Student: The target is an Acidaminococcus TetR transcriptional regulator with a Firmicutes-type C-terminal domain: MDPKEKLGKALYHLLEKKHLHDITVDEIVRDAGLKQEDFDRYCKSKKELAHWVYLHILARHGRDILKSRCWSEALYKKFLLYKANLKFLQNLYTSCDVEDIRQTNRRFVRDAYHLMLKKAGADLKNPHIQFATEMVIYGSEEMTMRWILEGMEVPIEVMLVLFQESIPLIISQYFY

The starting design is a 71-residue minibinder: STEEVREALEASIAYYQGKIDNKNYTSEDLTNAFETFMKLQLKADDSLQDLLDEFKAIVDYLLDKTDDLNL

Here is the predicted structure of the unmutated complex.
């Protein structure tokens, strides 16, 4: 296991228990069995490491999500992934530095939706489709973050229905 | 352009295959390769599908050889 993986695992474990703000680099390196100089070599900051841990989890599960037959199957798998990581996500999203995480989420979703639309023959150059797709990207990211912070009390099946009902008509045929 | 995407795919494949062949890859290579694959897959047309499949196999290999941080 490379040093950044060890540091990332340590941070993930700590984030299951407390907010990023309350975690020290000393705790991270001790839990990883490493030293401060290893942290400085492999990480720019605690925030950068947390962002990388999130990205690494997304990358590892992104292949399976992207193999989905349709949007609702992909969204279901993403919600299952988020539910399995609820404590980590809650303690990550309550930090003062969440905008990088939110942008990474929106970037992944945008790329996935554009690929889906391209494969379905939608005209990605059409500004009406671009606008509607961006509305979904930003709205869905915000509502997913609220769901996480509220403890995922709304069942996944209900979240899927709510998201489906919110898709602009111009693109709704692609979101089934 | 398609030629620019082809060149980027070929360069990415050579880079990551070189890391794999030399056992010089890390978990950061997975995250970087995955992001690159997503961007190039979006830009590519059907003529590049064989290169996309080759790069996908590289991403799958890196996924298999790296650890899951949340388990």
């Amino acid at each position: 296991m490379d040093p950044k993986e060890k540091l990332g695992k340590a941070l993930y474990h700590l984030l299951e228990k407390k907010h990023l703000h309350d975690i020290t680099v000393d705790e991270i390196v001790r839990d990883a069995g490493l030293k401060q100089e290893d942290f400085d070599r492999y990480c720019k900051s605690k925030k950068e490491l947390a962002h990388w841990v999130y990205l690494h989890i997304l990358a590892r599960h992104g292949r399976d999500i992207l193999k989905s037959r349709c949007w609702s199957e992909a969204l279901y798998k993403k919600f299952l992934l988020y539910k399995a990581n609820l404590k980590f996500l809650q303690n990550l999203y309550t930090s003062c530095d969440v905008e990088d995480i939110r942008q990474t989420n929106r970037r992944f979703v945008r790329d996935a939706y554009h690929l889906m639309l391209k494969k379905a023959g939608a005209d990605l150059k059409n500004p009406h489709i671009q606008f509607a797709t961006e509305m979904v990207i930003y709205g869905s990211e915000e509502m997913t973050m609220r769901w996480i912070l509220e403890g995922m009390e709304v069942p996944i099946e209900v979240m899927l229905v709510l998201f489906q009902e919110s898709i602009p008509l111009i693109i709704s045929q692609y979101f089934y | 352009s398609t030629e620019e995407v082809r060149e980027a795919l070929e360069a990415s494949i050579a880079y990551y295959q070189g890391k794999i062949d030399n056992k010089n890859y890390t978990s950061e290579d997975l995250t970087n390769a995955f992001e690159t694959f997503m961007k190039l897959q979006l830009k590519a047309d059907d003529s590049l599908q064989d290169l996309l499949d080759e790069f996908k196999a590289i991403v799958d290999y890196l996924l298999d050889k790296t650890d899951d941080l949340n388990l």

Where do they meet?

Tutor: The site is mostly helical. It includes the target's nonpolar Trp52, Leu55, Ala59, Leu66, Phe108 and Leu115, along with charged residues such as Glu5, Arg60, Arg63 and Asp111. The binder presents helices 2 and 3 and nearby loops. All structures and binding outcomes here are computed, not measured.

Student: What does N70Q do, in the binder's C-terminal loop?

Tutor: It is predicted to be neutral. Asn70 rests against the target's Tyr12 and Ile57 and hydrogen-bonds to Asn85. The longer glutamine gives up Ile57 but adds a hydrogen bond to the target's His61, apparently an even trade. Asn70 stays.

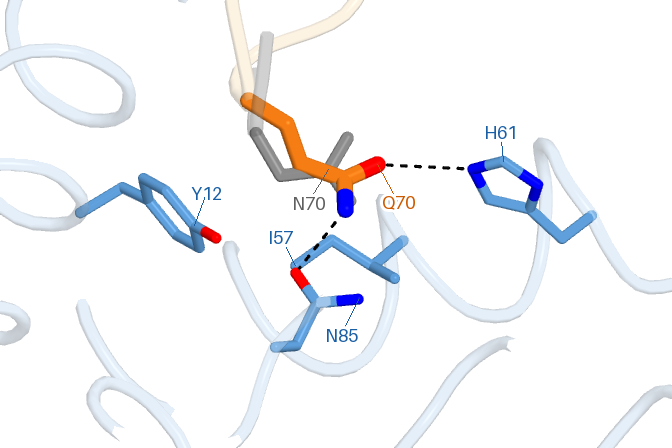
N70Q, with the old side chain gray, the new one orange, and target residues Tyr12, Ile57, His61 and Asn85 blue. Here and below, any dashes link polar atoms that lie close in one sampled model; the text follows the consensus of the predictions, so the two can differ.

Student: And M38R, L42K and K43Y together, in helix 2?

Tutor: That candidate ranks worse. Originally, Met38 lies against the target's Leu66, Phe108 and Asp111, Leu42 meets its His114, and Lys43 only grazes its Lys118. The mutant cannot be placed reliably, so its contacts are unknown. Putting charges at two nonpolar positions may be the problem, but no mutation is isolated.

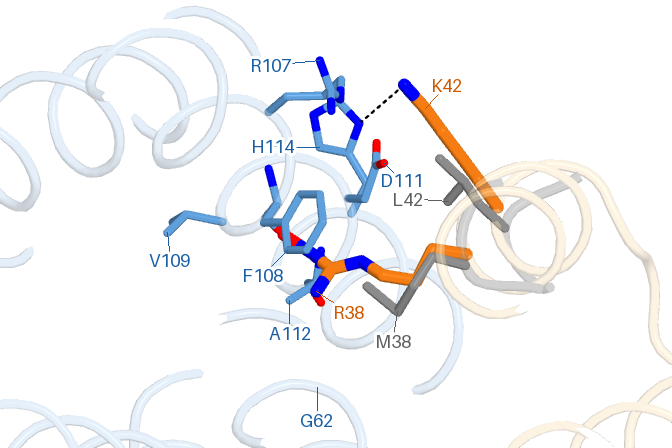
M38R and L42K near target residues including Phe108, Asp111 and His114.

Student: What about E28Y, M38R and L42M, on the same helix?

Tutor: They are expected to reduce affinity, and again the binding geometry is uncertain. Tyrosine cannot keep Glu28's salt bridge to the target's Lys4. Both triple mutants share M38R, which makes a charge beside the target's Leu66 and Phe108 a suspect, though an unproven one.

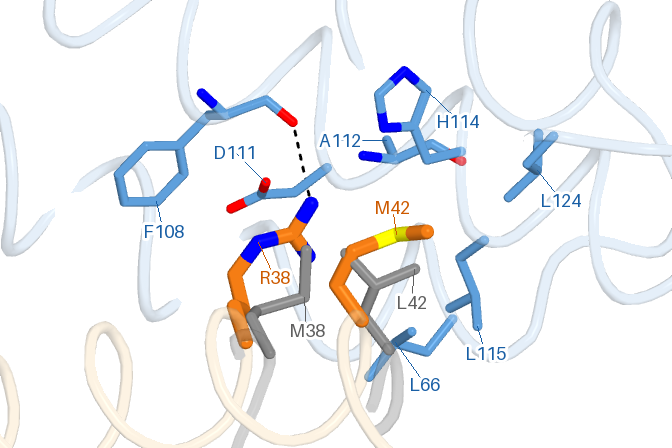
M38R and L42M with target residues including Leu66, Phe108, His114 and Leu115.

Student: How does the loop mutation D67Y fare?

Tutor: It ranks level with the start. Asp67 touches the target's Met1 and makes a backbone hydrogen bond to His56, but sits near the like charge of Glu5. Tyrosine removes that repulsion without finding a lasting partner, so the effects may cancel.

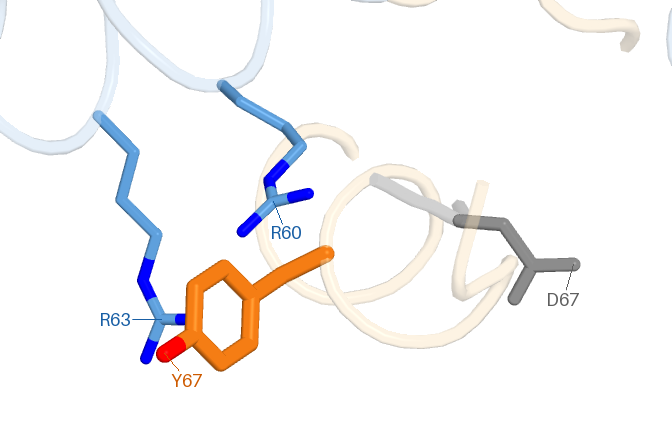
D67Y near target Arg60 and Arg63, with the old binder laid onto the new pose.

Student: Suppose K43D, D45Q and N70H are combined?

Tutor: The combination is predicted to be deleterious. The binder's Lys43 and Asp45 have little or no contact to lose, while Asn70 has its bond to the target's Asn85. With no dependable structure for the mutant, the cause stays open.

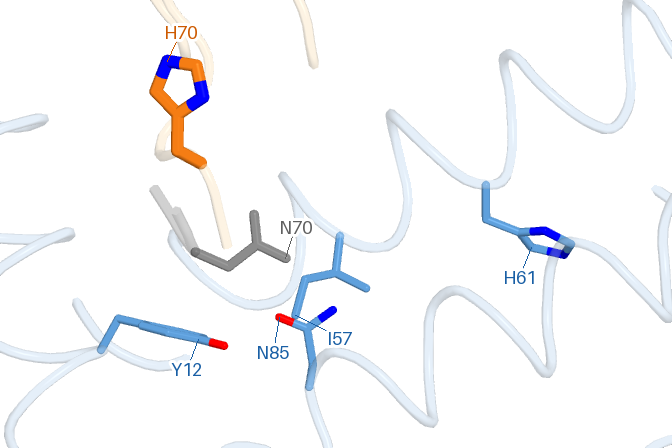
N70H among target residues Tyr12, Ile57, His61 and Asn85.

Student: And Q41R alone, in helix 2?

Tutor: It ranks worse. Gln41 leans on the target's Leu115, and the arginine version has no trustworthy placement. A longer, positive side chain may fit poorly near the target's Lys118 and Lys119.

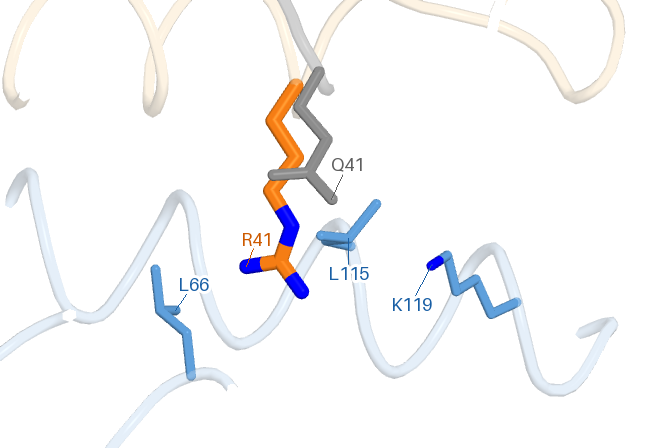
Q41R beside target Leu66, Leu115 and Lys119.

Student: What happens with T31Q, T66N and N70W?

Tutor: Predicted affinity is about unchanged, although the binder shifts. Position 31, in helix 2, moves its hydrogen bond from the target's Trp52 to His56. In the loop, Asn66 loses threonine's bonds to the target's Arg60, while Trp70 settles against its Gly8, Lys9, Trp52 and His56. The new contacts seem only to replace the old.

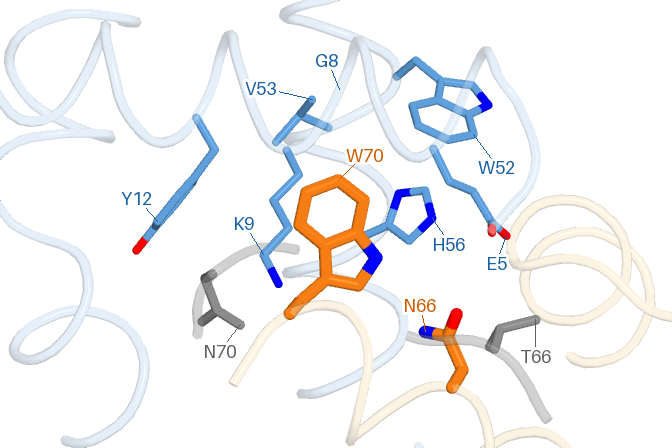
N70W and T66N with target residues including Gly8, Lys9, Trp52 and His56.

Student: What does L69Y do in that loop?

Tutor: It is predicted to be neutral. Leu69 already touches the target's Glu5, Trp52, Val53 and His56. Tyrosine leaves Trp52, reaches Gly8, Lys9 and Tyr12, and hydrogen-bonds to the Glu5 backbone. A broader footprint need not mean a better design.

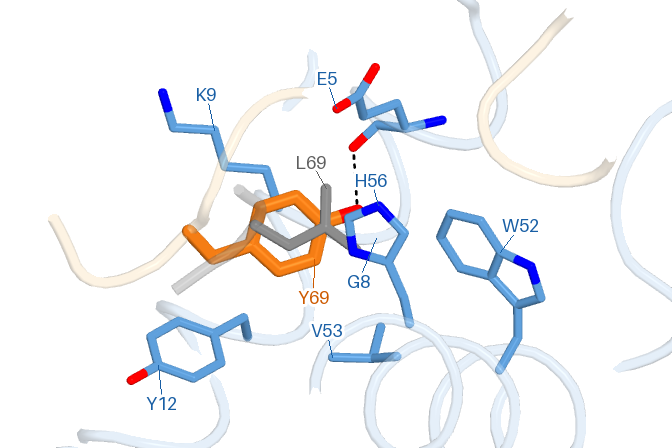
L69Y among target residues including Glu5, Gly8, Lys9 and Tyr12.

Student: And T31R, in helix 2?

Tutor: It is expected to reduce affinity. Thr31 fits against the target's Leu55 and His56 and hydrogen-bonds to Trp52. No clear arrangement emerges for arginine. Since glutamine is tolerated here, at least in combination, arginine's extra length or charge may be too much. The start remains the best design so far.

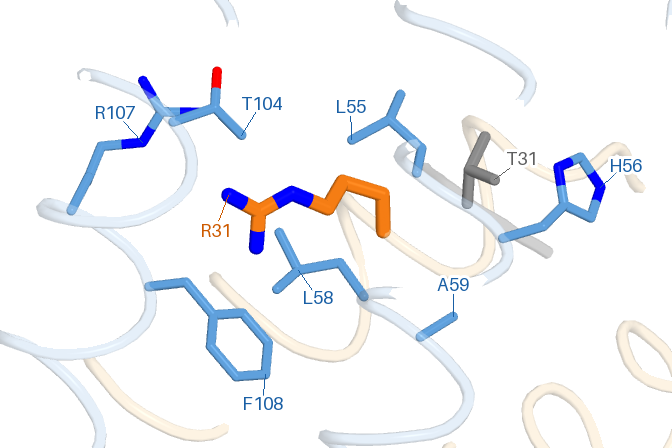
T31R with target residues including Leu55, His56, Ala59 and Arg107.

Student: What about E35F, one turn along?

Tutor: It ranks far better and becomes the best design so far. Glu35 touches the target's Leu55 and forms a salt bridge with Arg107. Phenylalanine gives up the bridge and lies against both Leu55 and Leu58. This patch probably suits a ring that covers nonpolar surface better than a carboxylate, which is costly to strip of water. The binder also gains hydrogen bonds from Thr31 to the target's His56 and from the Gln41 backbone to its Lys118.

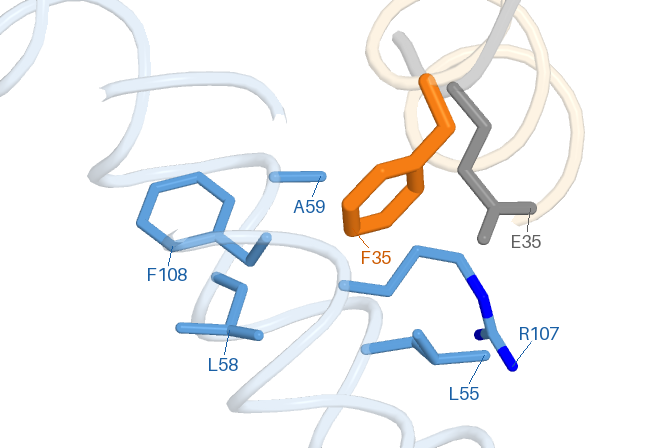
E35F with target Leu55, Leu58, Ala59, Arg107 and Phe108.

Student: With Phe35 carried forward, what does D68F do in the loop?

Tutor: The ranking hardly moves. Asp68 forms a salt bridge with the target's Arg60, whereas phenylalanine reaches its Met1, Glu5, Gly8, Lys9, Trp52 and His56. The binder's Asp67 takes over the bridge, but its Thr66 and Leu69 lose some contacts, perhaps offsetting the gain.

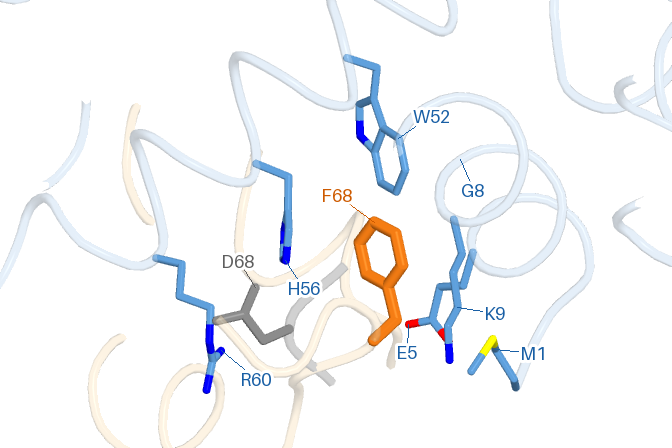
D68F with target residues including Glu5, Lys9, Trp52, His56 and Arg60.

Student: And K39R, in helix 2?

Tutor: It is predicted to be neutral. Lys39 pairs with the target's Asp111, while arginine holds no stable contact, suggesting that this salt bridge contributes little.

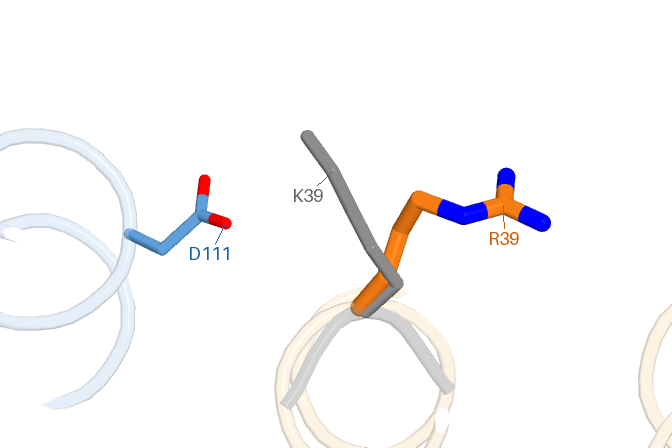
K39R and target Asp111.

Student: How about D67E, back in the loop?

Tutor: No real change in affinity is expected. In this design Asp67 makes a backbone hydrogen bond to the target's Arg60, and glutamate merely brushes its Met1, His56 and Arg60. As with tyrosine, the position seems tolerant.

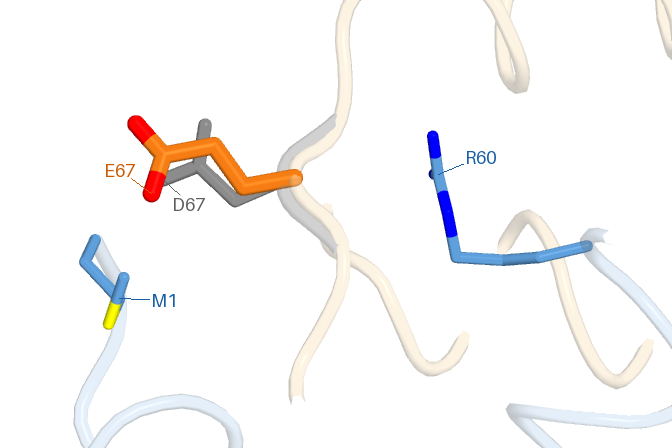
D67E near target Met1 and Arg60.

Student: What of K56M in helix 3, with D68F and L71Q in the loop?

Tutor: Together they are predicted to be beneficial, and all three join the best design so far. Met56 keeps lysine's contact with the target's Arg63 without the opposing positive charge. Phe68 again covers the surface around the target's Trp52 and His56, while position 71 loses a backbone bond to its Lys9. Relief of repulsion is a plausible reason, given that D68F alone is neutral, but the credit cannot be assigned to one mutation.

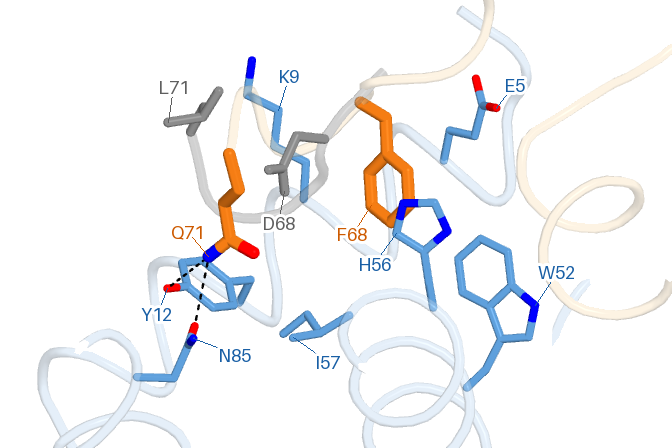
D68F and L71Q near target residues including Lys9, Trp52 and His56, with the old binder laid onto the new pose.

Student: What does L63Q do, in helix 3?

Tutor: It ranks about the same, so leucine stays. Leu63 rests on the target's Arg60 and Arg63. Glutamine loses the Arg63 contact and adds a hydrogen bond to the Arg60 backbone, which may compensate.

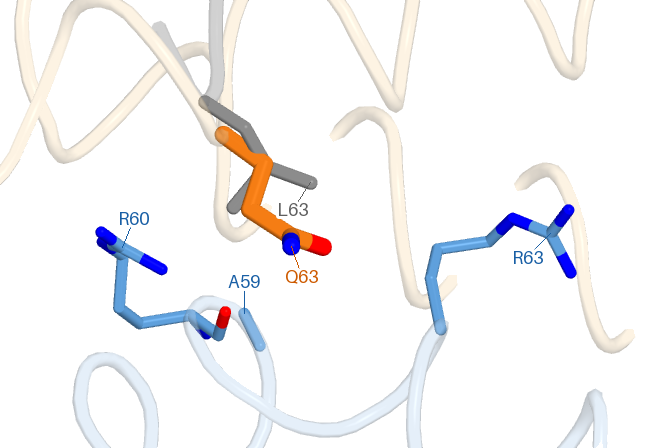
L63Q beside target Ala59, Arg60 and Arg63.

Student: And Q41Y, in helix 2?

Tutor: This one is predicted to be deleterious. Tyrosine keeps glutamine's contact with the target's Leu115 and adds Lys119 and a backbone bond to Lys118, so local contacts do not explain it. Farther away, the binder's Glu28 and Thr31 lose contacts. As arginine also ranks worse, bulk here may disturb how the helix sits.

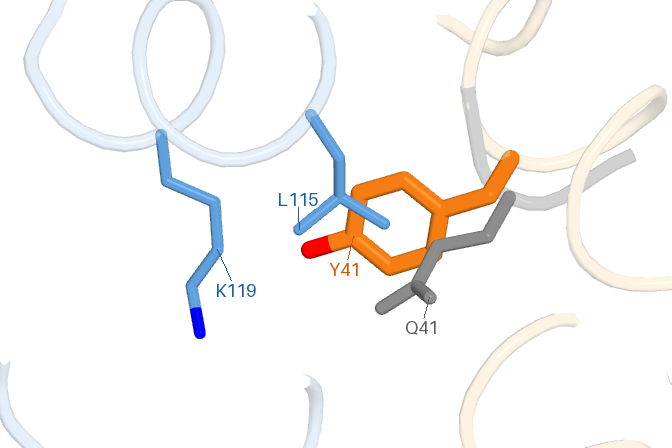
Q41Y with target Leu115 and Lys119.

Student: What about L63Y?

Tutor: It is expected to enhance affinity and is kept. Tyrosine preserves leucine's contacts with the target's Arg60 and Arg63, and also touches and hydrogen-bonds to Asp64. Unlike glutamine, it adds a polar bond without sacrificing packing, which may explain the difference.

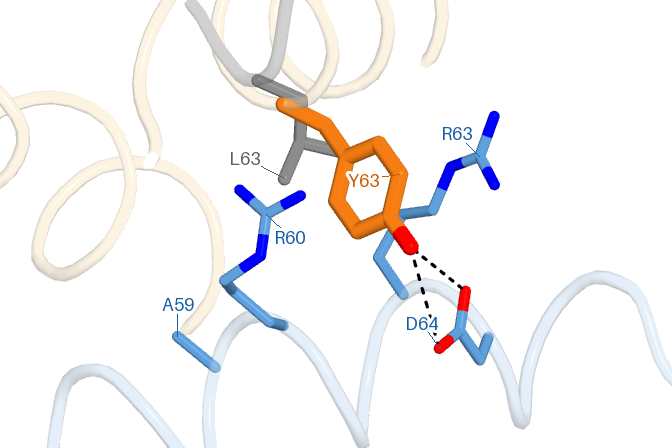
L63Y with target Ala59, Arg60, Arg63 and Asp64.

Student: Which candidate is best overall?

Tutor: The one carrying E35F, K56M, L63Y, D68F and L71Q, which ranks far better than the start and has a confidently predicted interface: STEEVREALEASIAYYQGKIDNKNYTSEDLTNAFFTFMKLQLKADDSLQDLLDEFMAIVDYLYDKTDFLNQ

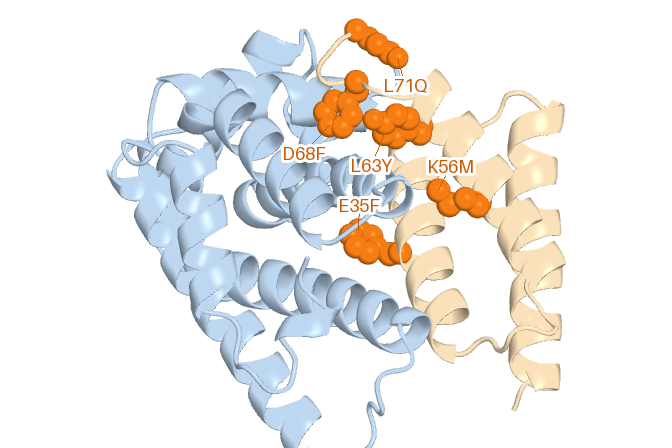
The final complex, with the target pale blue, the binder pale orange, and side chains that differ from the start as orange spheres.

Student: So what does this target want from a binder?

Tutor: The predictions favor a nonpolar face on helix 2, where Phe34, Phe35, Met38 and Leu42 cover the target's Leu55, Ala59, Leu66, Phe108 and Leu115. Phe35 has the clearest support. On helix 3, they favor Tyr63 reaching the target's Asp64, alongside Asp60, which pairs with its Arg63 and Lys67. Uncharged Met56 and aromatic Phe68 are favored only as a set with Gln71.

They disfavor arginine at binder position 31, arginine or tyrosine at 41, and the combinations containing Arg38 or joining K43D, D45Q and N70H. The single substitutions at 39, 67, 69 and 70 make little predicted difference, even when they add contacts.